Biochemist: The site on this heterokaryon incompatibility domain-containing protein from Zymoseptoria tritici mixes tyrosines and aliphatic side chains with polar and charged groups. How does a nanobody cover the greasy parts without leaving buried polar groups unpaired?

The target sequence is: MWLLHVRTRELVHFMDDRSVIGKYAILSHTWEDEEVSFTNIKTSEAHDMMGYRKIDYTCRQAEADDLEYVWVDTCCINKDSSAELSESINSMYRWYYNAKICYA

The starting nanobody, numbered sequentially like the target, is: QVQLQESGGGLVQPGGSLRLSCAASGDISSFNITGWYRQAPGHQRELVAVKLRSSEGLYTESVKGRFTISRDNARKMVYLQMNSLKPEDTAVYYCNALLASRGRSGLVLDLYWGQGTQVTVSS

Backbone model:
């Protein structure tokens, strides 16, 4: 499972998603047509994307709620790896269920 | 109470098509995540397709290019268009939905399942 660290804005990989039950917030919808992805989250170009405001808002809200991590579907799913994509599809409902808070 | 009910299953020859429907009823404001699962006799239930609120559908590899998930939020309907059906697609197909409701400290997510509809692909 990939989670976004709210302060560093870097993706962190967790081999066992049971280790993060109740330790992250999850964003449930997309705000913009231009989305920050797994591939571009670390780039300076991502910060200029309209969808980064969604990332920034989510991270700030999670930090205010005493959480270190967020999950956002556009940037926390590696669509370029068929193995990781399959894991994400099979696990996605569990990840929503195990989140501490879900933001709309 | 929220309820999900599948329909559209049946017997079809290899290479045929079916369209499954999943009707949601009850006090529903919106779908967040909707999906289709299937279970063949003697096998674990497996994910087929998932539709996120704002994105295209995501599919398991064995159905990619053949199946299409869609939904109609106004009618509270989720669909699975199944083309080029194969005998290995024979299973009970279940829809599910993750629905958001407002709690005291934020949104609360509840997962709902349908009862299932049988799809049989045989010559």
């Amino acid at each position: 499972m990939w989670l976004l660290h709210v302060r560093t804005r870097e993706l962190v990989h967790f081999m066992d998603d049971r280790s993060v039950i109740g330790k992250y917030a999850i964003l449930s919808h997309t705000w913009e047509d231009e989305e920050v992805s797994f591939t571009n989250i670390k780039t300076s170009e991502a910060h200029d994307m309209m969808g980064y405001r969604k990332i920034d808002y989510t991270c700030r809200q999670a930090e205010a709620d005493d959480l270190e991590y967020v999950w956002v579907d556009t940037c926390c799913i590696n669509k370029d790896s068929s193995a990781e994509l399959s894991e994400s599809i099979n696990s996605m409902y569990r990840w929503y269920y195990n989140a501490k808070i879900c933001y709309a | 109470q929220v309820q999900l009910q599948e329909s559209g299953g049946g017997l079809v020859q290899p290479g045929g098509s079916l369209r499954l429907s999943c009707a949601a009823s009850g006090d529903i404001s919106s779908f967040n995540i909707t999906g289709w699962y299937r279970q063949a006799p003697g096998h674990q239930r497996e994910l087929v397709a998932v539709k996120l609120r704002s994105s295209e559908g995501l599919y398991t590899e064995s159905v990619k290019g053949r199946f299409t998930i869609s939904r109609d939020n106004a009618r509270k309907m989720v669909y699975l268009q199944m083309n080029s059906l194969k005998p290995e697609d024979t299973a009970v197909y279940y829809c599910n939905a993750l629905l958001a409701s407002r709690g005291r400290s934020g949104l609360v997510l509840d997962l709902y399942w349908g009862q299932g509809t049988q799809v049989t692909v045989s010559s």

Structural biologist: It begins with mostly hydrophobic side chains against the target's helical residues Ile89, Met92, Tyr93 and Tyr96. All structures here are modeled, and every effect on binding is a prediction, not a measurement.

Biochemist: In the binder's CDR3, Leu107 rests against target Cys102 and Ala104. Is Leu107→Phe predicted to gain or lose affinity?

Structural biologist: Neither. The ring keeps the Cys102 contact but not the one with Ala104, so extra bulk seems to buy nothing. The starting design remains the parent sequence, the best so far.

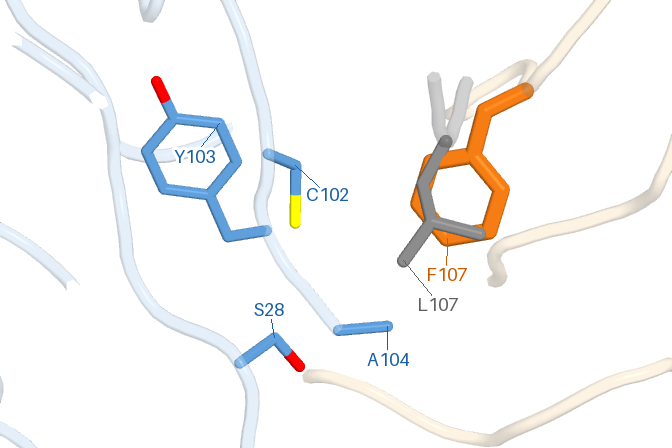
Leu107→Phe near target Cys102 and Ala104, with the old side chain gray, the new one orange and target residues blue. Each close-up shows one of several predicted models, with close polar atoms joined by dashes; the text counts only contacts that most of the models share.

Biochemist: The binder's Leu58, in CDR2, touches target Ile89. Would Leu58→Ile strengthen the modeled grip?

Structural biologist: No, it weakens it, and the model finds no reliable placement for this candidate. Isoleucine branches closer to the backbone, which may fit poorly here. Leucine stays.

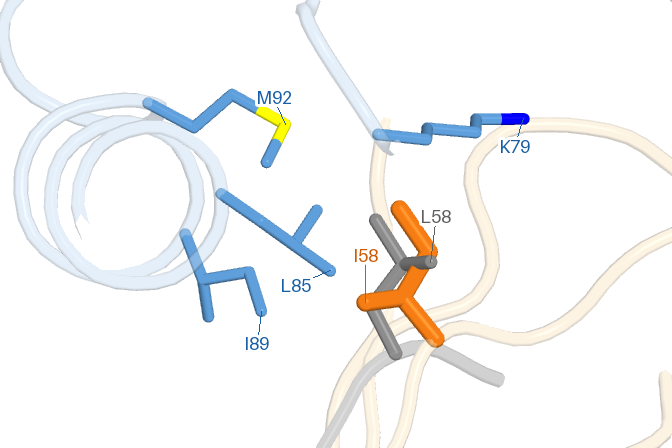
Leu58→Ile with target Lys79, Leu85, Ile89 and Met92.

Biochemist: Gly35 in the binder's CDR1 makes a backbone hydrogen bond to target Tyr93. Where does Gly35→His land relative to the parent sequence?

Structural biologist: Below it in predicted binding, with no dependable docking. An imidazole probably crowds the space that glycine leaves for the tyrosine. We keep glycine.

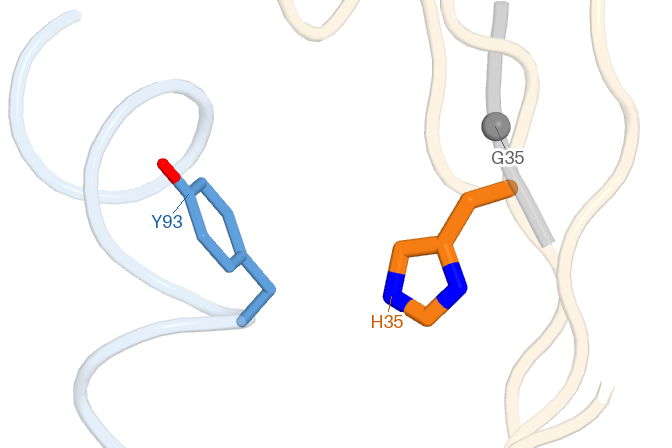
Gly35→His beside target Tyr93.

Biochemist: The binder's Leu109, in CDR3, lies against target Tyr96. Is Leu109→Val a tighter or a looser binder?

Structural biologist: Tighter, by prediction. Valine meets target Tyr97 instead. Elsewhere, binder Asn32 reaches target Tyr96, binder Ser54 hydrogen-bonds to target Asp73, and binder Leu107 touches target Ala99. The shorter side chain may let the whole face settle more closely. This becomes the parent sequence.

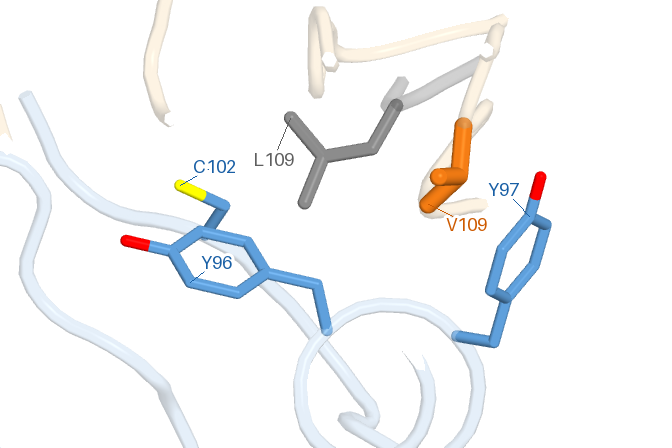
Leu109→Val with target Tyr96, Tyr97 and Cys102.

Biochemist: In CDR1, binder Asn32 hydrogen-bonds to target Ser28 and touches Tyr96, while binder Thr34 only grazes Tyr93. Binder Leu58 now contacts the target's Lys79, Leu85 and Ile89. Suppose Asn32→Asp, Thr34→Val and Leu58→Tyr are all present. Is that a poorer binder?

Structural biologist: No, a better one in the model. Asp32 and Val34 keep their predecessors' contacts. Tyr58 does too, but adds target Ile77 and Met92 and a hydrogen bond to Asp73. Nearby, binder Arg53 gains a hydrogen bond to target Ser28, and binder Val50 trades target Ile89 for Met92. A phenol plausibly suits a greasy patch with a carboxylate at its rim, though the credit can't be divided among the substitutions. All three carry forward.

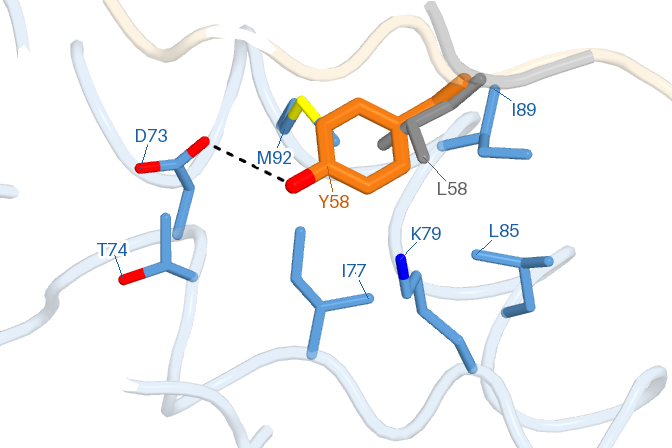
Leu58→Tyr with target Asp73, Ile77, Lys79, Leu85, Ile89 and Met92.

Biochemist: The binder's Leu52, in CDR2, nestles among target Trp71, Asp73, Met92 and Tyr96. Would Leu52→Phe outcompete the parent sequence?

Structural biologist: No, it is predicted to lose badly, and no convincing complex emerges. The rigid ring is probably too large for that hollow. The parent sequence stands.

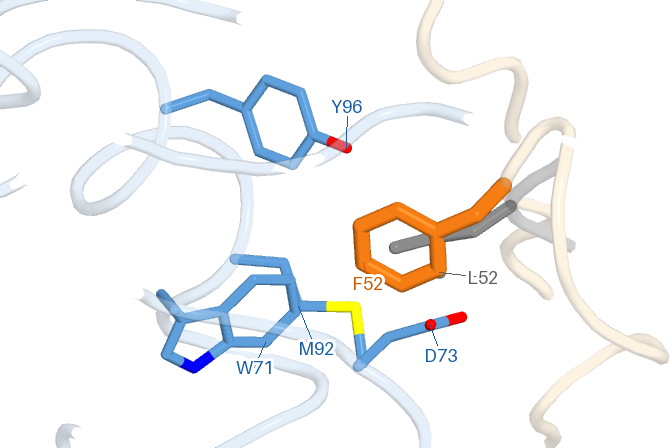
Leu52→Phe among target Trp71, Asp73, Met92 and Tyr96.

Biochemist: With the same leucine and the same neighbors, does Leu52→Val gain or lose affinity?

Structural biologist: It loses predicted affinity. Valine keeps target Asp73 and Met92 but falls short of Trp71 and Tyr96. New contacts from binder Val50 to target Ile89, and from binder Ser55 to Asp73, apparently don't compensate. The hollow seems sized for leucine, which stays.

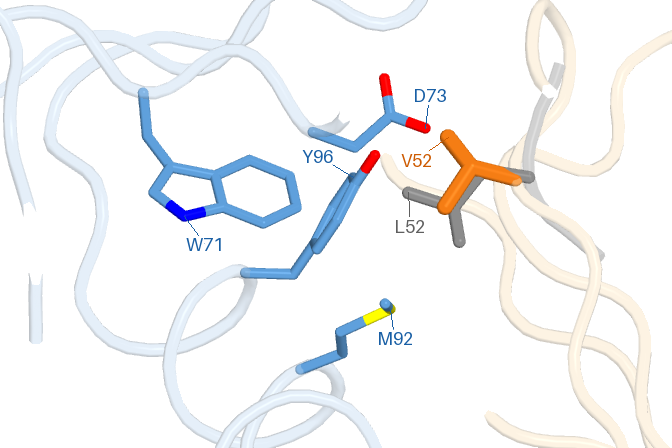
Leu52→Val among target Trp71, Asp73, Met92 and Tyr96.

Biochemist: Leu98 in the binder's CDR3 leans on target Tyr93 and Tyr96. Would Leu98→Val strengthen the grip?

Structural biologist: No, the computed grip is far weaker, and the binder has no trustworthy position. Valine may lack the reach and shape to fit against both rings. We retain leucine.

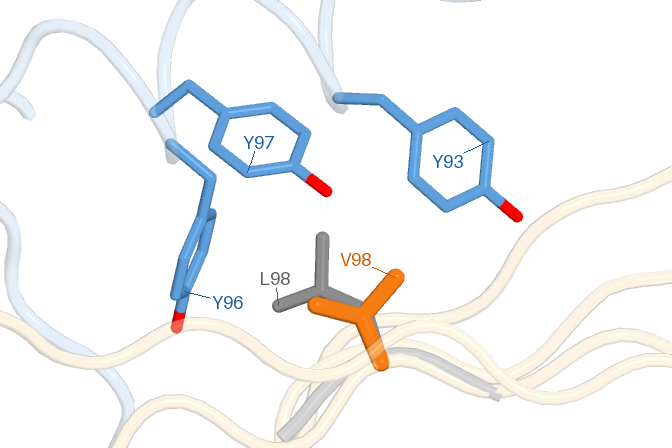
Leu98→Val with target Tyr93, Tyr96 and Tyr97.

Biochemist: The binder's Arg102, also in CDR3, touches target Ile101. Where does Arg102→Asn land?

Structural biologist: Above the parent sequence in predicted binding. Asparagine keeps the Ile101 contact and adds a hydrogen bond to the backbone of target Cys102. A short amide likely pairs with that strand more readily than a long, flexible arginine. This candidate is the new parent sequence.

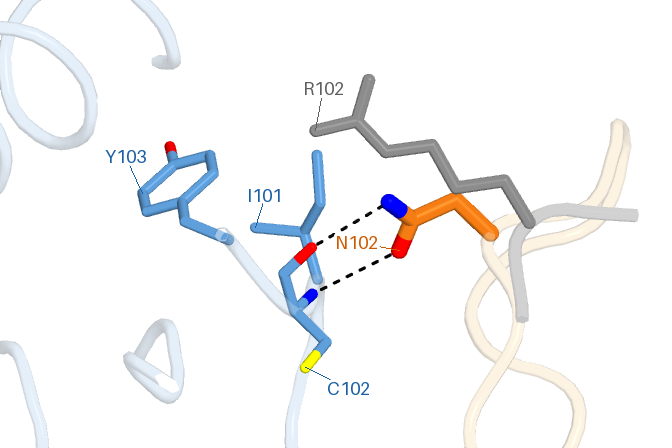
Arg102→Asn with target Ile101, Cys102 and Tyr103.

Biochemist: Ser30 in the binder's CDR1 has no consistent contact with the target. Is Ser30→Arg tighter or looser?

Structural biologist: Neither; expected affinity is about the same. Arginine finds no lasting partner either, and presumably faces solvent. Serine stays.

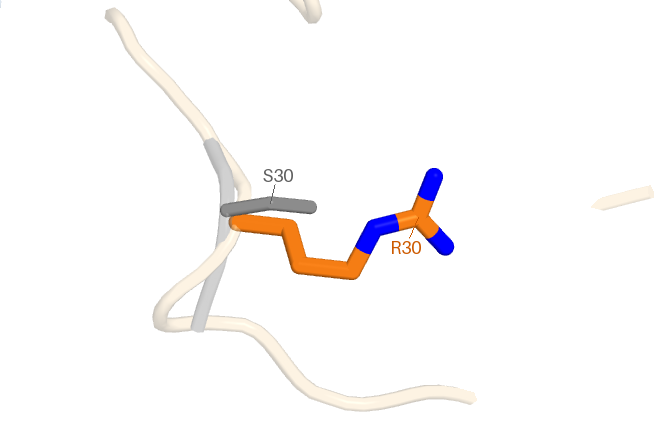
Ser30→Arg, with no target residue close enough to draw.

Biochemist: Binder Leu52 sits by target Trp71, Asp73, Met92 and Tyr96, binder Ser54 in CDR2 hydrogen-bonds to Asp73, and binder Gly106 in CDR3 just brushes target Lys100. With Leu52→Asn, Ser54→Arg and Gly106→Trp together, is it a poorer binder?

Structural biologist: Yes, a much poorer one by prediction, with no credible binding mode. A polar amide in leucine's largely hydrophobic hollow is one suspect, but either of the bulkier replacements could also interfere. None is kept.

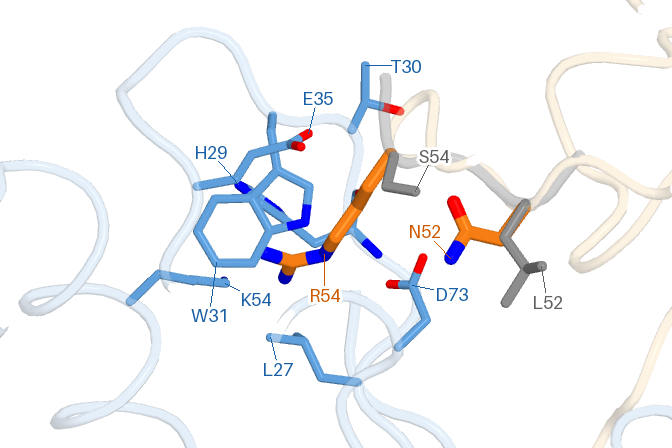
Leu52→Asn and Ser54→Arg, laid onto the parent sequence's pose, near target His29, Thr30, Trp31, Glu35 and Asp73.

Biochemist: Binder Asp32 hydrogen-bonds to target Ser28 and touches Tyr96. Binder Ser55, in CDR2, hydrogen-bonds to target Glu35 through both backbone and side chain. Binder Tyr58 bonds to target Asp73 and covers Ile77, Lys79 and Ile89. Would a candidate with Asp32→Pro, Ser55→Pro and Tyr58→Asn outcompete the parent sequence?

Structural biologist: No, the prediction is that it loses. Pro32 retains only Tyr96, Pro55 meets target Trp31 instead of Glu35, and Asn58 retains only Ile89. Binder Glu56 also leaves target Lys79, although binder Arg53 gains a hydrogen bond to target Thr30. Proline has neither a backbone NH nor a polar side chain, so lost hydrogen bonds are a likely cause, but no single substitution can be blamed. The parent sequence is unchanged.

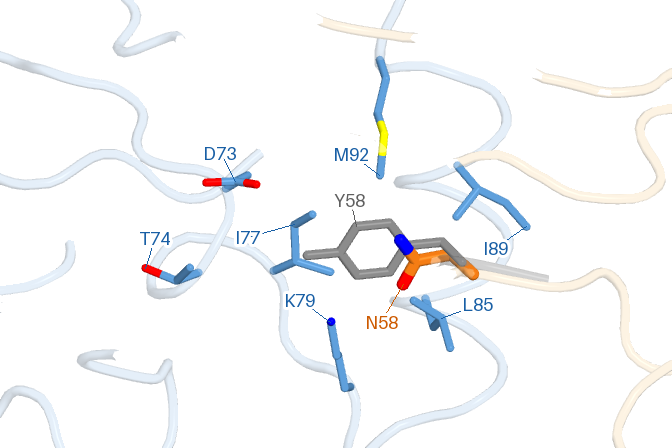
Tyr58→Asn with target Asp73, Ile77, Lys79 and Ile89.

Biochemist: Take binder Asp32 alone, with its bond to target Ser28 and its contact with Tyr96. Does Asp32→Tyr gain or lose affinity?

Structural biologist: It loses heavily in the model. Tyrosine still touches both and bonds to the Ser28 backbone, but the nanobody shifts. Binder Ile33 leaves target Tyr93 and Tyr96 for Ile89, while binder Leu47 loses Ile89. Accommodating the ring seems to pull the central contacts out of register. Aspartate stays.

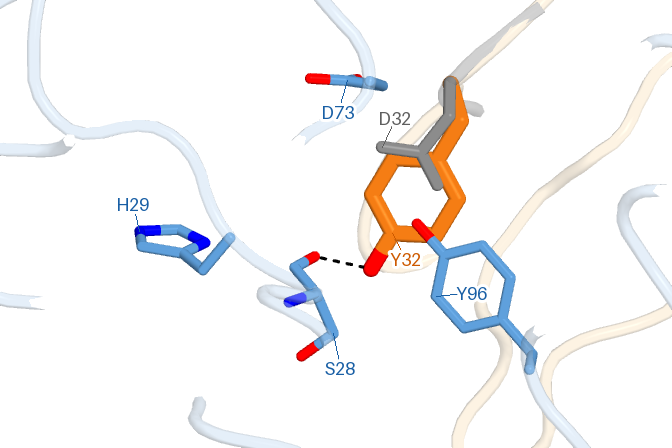
Asp32→Tyr, with the old binder laid onto the new pose, near target Ser28, His29, Asp73 and Tyr96.

Biochemist: In the binder, Asp32 bonds to target Ser28, Val34 skims target Tyr93, and Ser54 bonds to target Asp73. Would Asp32→Ala, Val34→Thr and Ser54→Glu together strengthen the grip?

Structural biologist: No, they weaken the predicted grip. Ala32 keeps target Tyr96 but loses Ser28, Thr34 remains marginal, and Glu54 gives up Asp73 and hardly reaches target Thr30. Binder Ser55 and Glu56 also lose target Glu35 and Lys79, respectively. An added carboxylate near the acidic Asp73 and Glu35 may be repelled, though this combination can't isolate that effect. We keep the parent sequence.

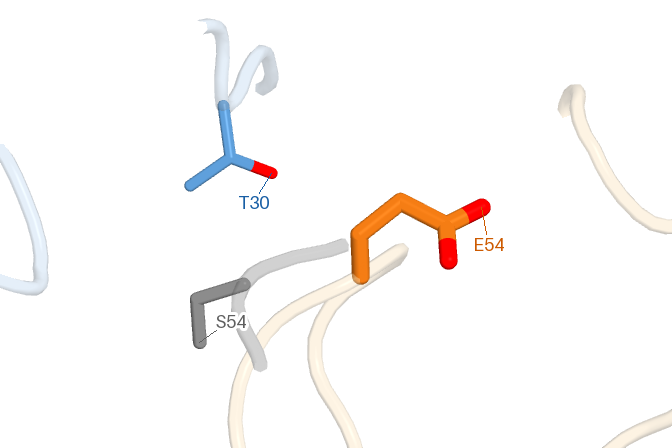
Ser54→Glu, with the old binder laid onto the new pose, near target Thr30.

Biochemist: Ser105 in the binder's CDR3 has no stable partner on the target. Where does Ser105→Gly land?

Structural biologist: On par with the parent sequence, as modeled. Glycine has no regular contact either, so the hydroxyl appears to matter little. The substitution isn't carried forward.

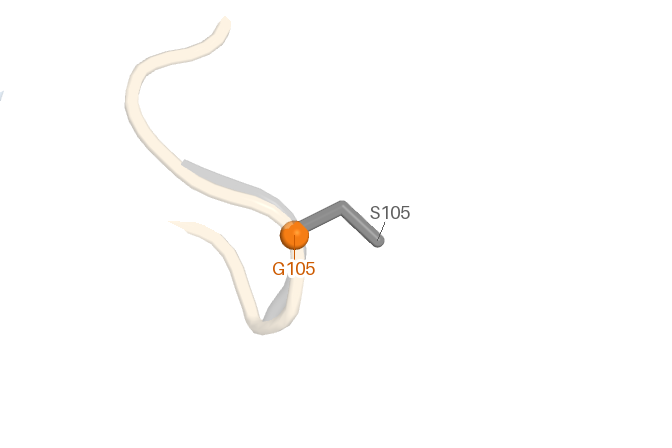
Ser105→Gly, with no target residue near enough to show.

Biochemist: Return to binder Leu98, against target Tyr93 and Tyr96. Is Leu98→Phe tighter or looser?

Structural biologist: Looser, by prediction. Phenylalanine touches both tyrosines, but binder Val50 and Asn96 lose packing against target Tyr93, and binder Glu56 loses target Lys79. The ring may wedge its neighbors away. Since valine also fares worse, leucine's particular shape seems to matter, and it stays.

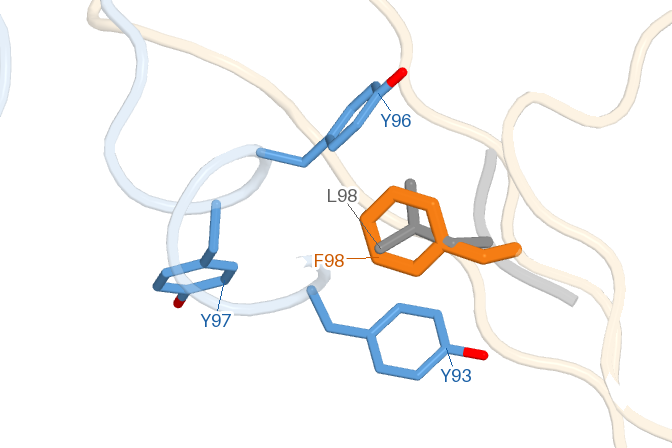
Leu98→Phe with target Tyr93, Tyr96 and Tyr97.

Biochemist: Which design is best overall?

Structural biologist: The one carrying Asn32→Asp, Thr34→Val, Leu58→Tyr, Arg102→Asn and Leu109→Val. It is predicted to bind far better than the starting nanobody, with moderate confidence in the modeled interface.

Its sequence is: QVQLQESGGGLVQPGGSLRLSCAASGDISSFDIVGWYRQAPGHQRELVAVKLRSSEGYYTESVKGRFTISRDNARKMVYLQMNSLKPEDTAVYYCNALLASNGRSGLVVDLYWGQGTQVTVSS

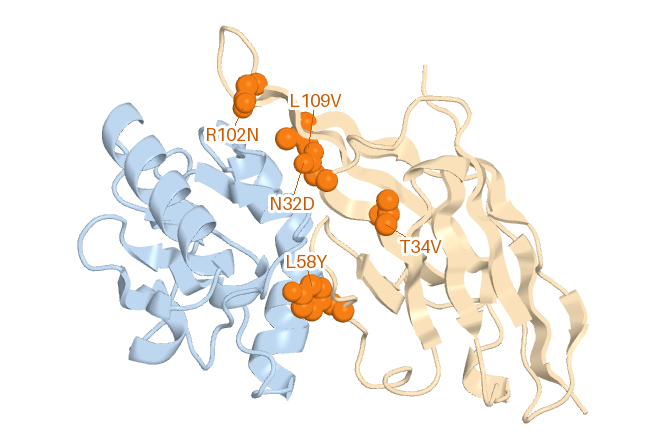
The whole final complex, with the target pale blue, the binder pale orange and side chains that differ from the start as orange spheres.

Biochemist: What does this target want from a binder?

Structural biologist: The predictions favor closely fitted aliphatic side chains over the target's Met92, Tyr93, Tyr96 and Tyr97. In the binder, that means leucine at 52 and 98 and valine at 109, supported by Ile33 and Val50, with glycine at 35 leaving room.

Around that core, they favor well-matched hydrogen bonds: binder Asp32 to target Ser28, binder Ser54 and Tyr58 to target Asp73, binder Ser55 to target Glu35, and binder Asn102 to the backbone of target Cys102. Binder Glu56 adds a salt bridge to target Lys79. Of these residues, only Asn102 has a predicted gain traced to it alone.

The substitutions tried at binder positions 30, 105 and 107 make little predicted difference. The models argue against rings at 32, 35, 52 and 98, against valine at 52 or 98 and isoleucine at 58, and against combinations that strip away the surrounding hydrogen bonds.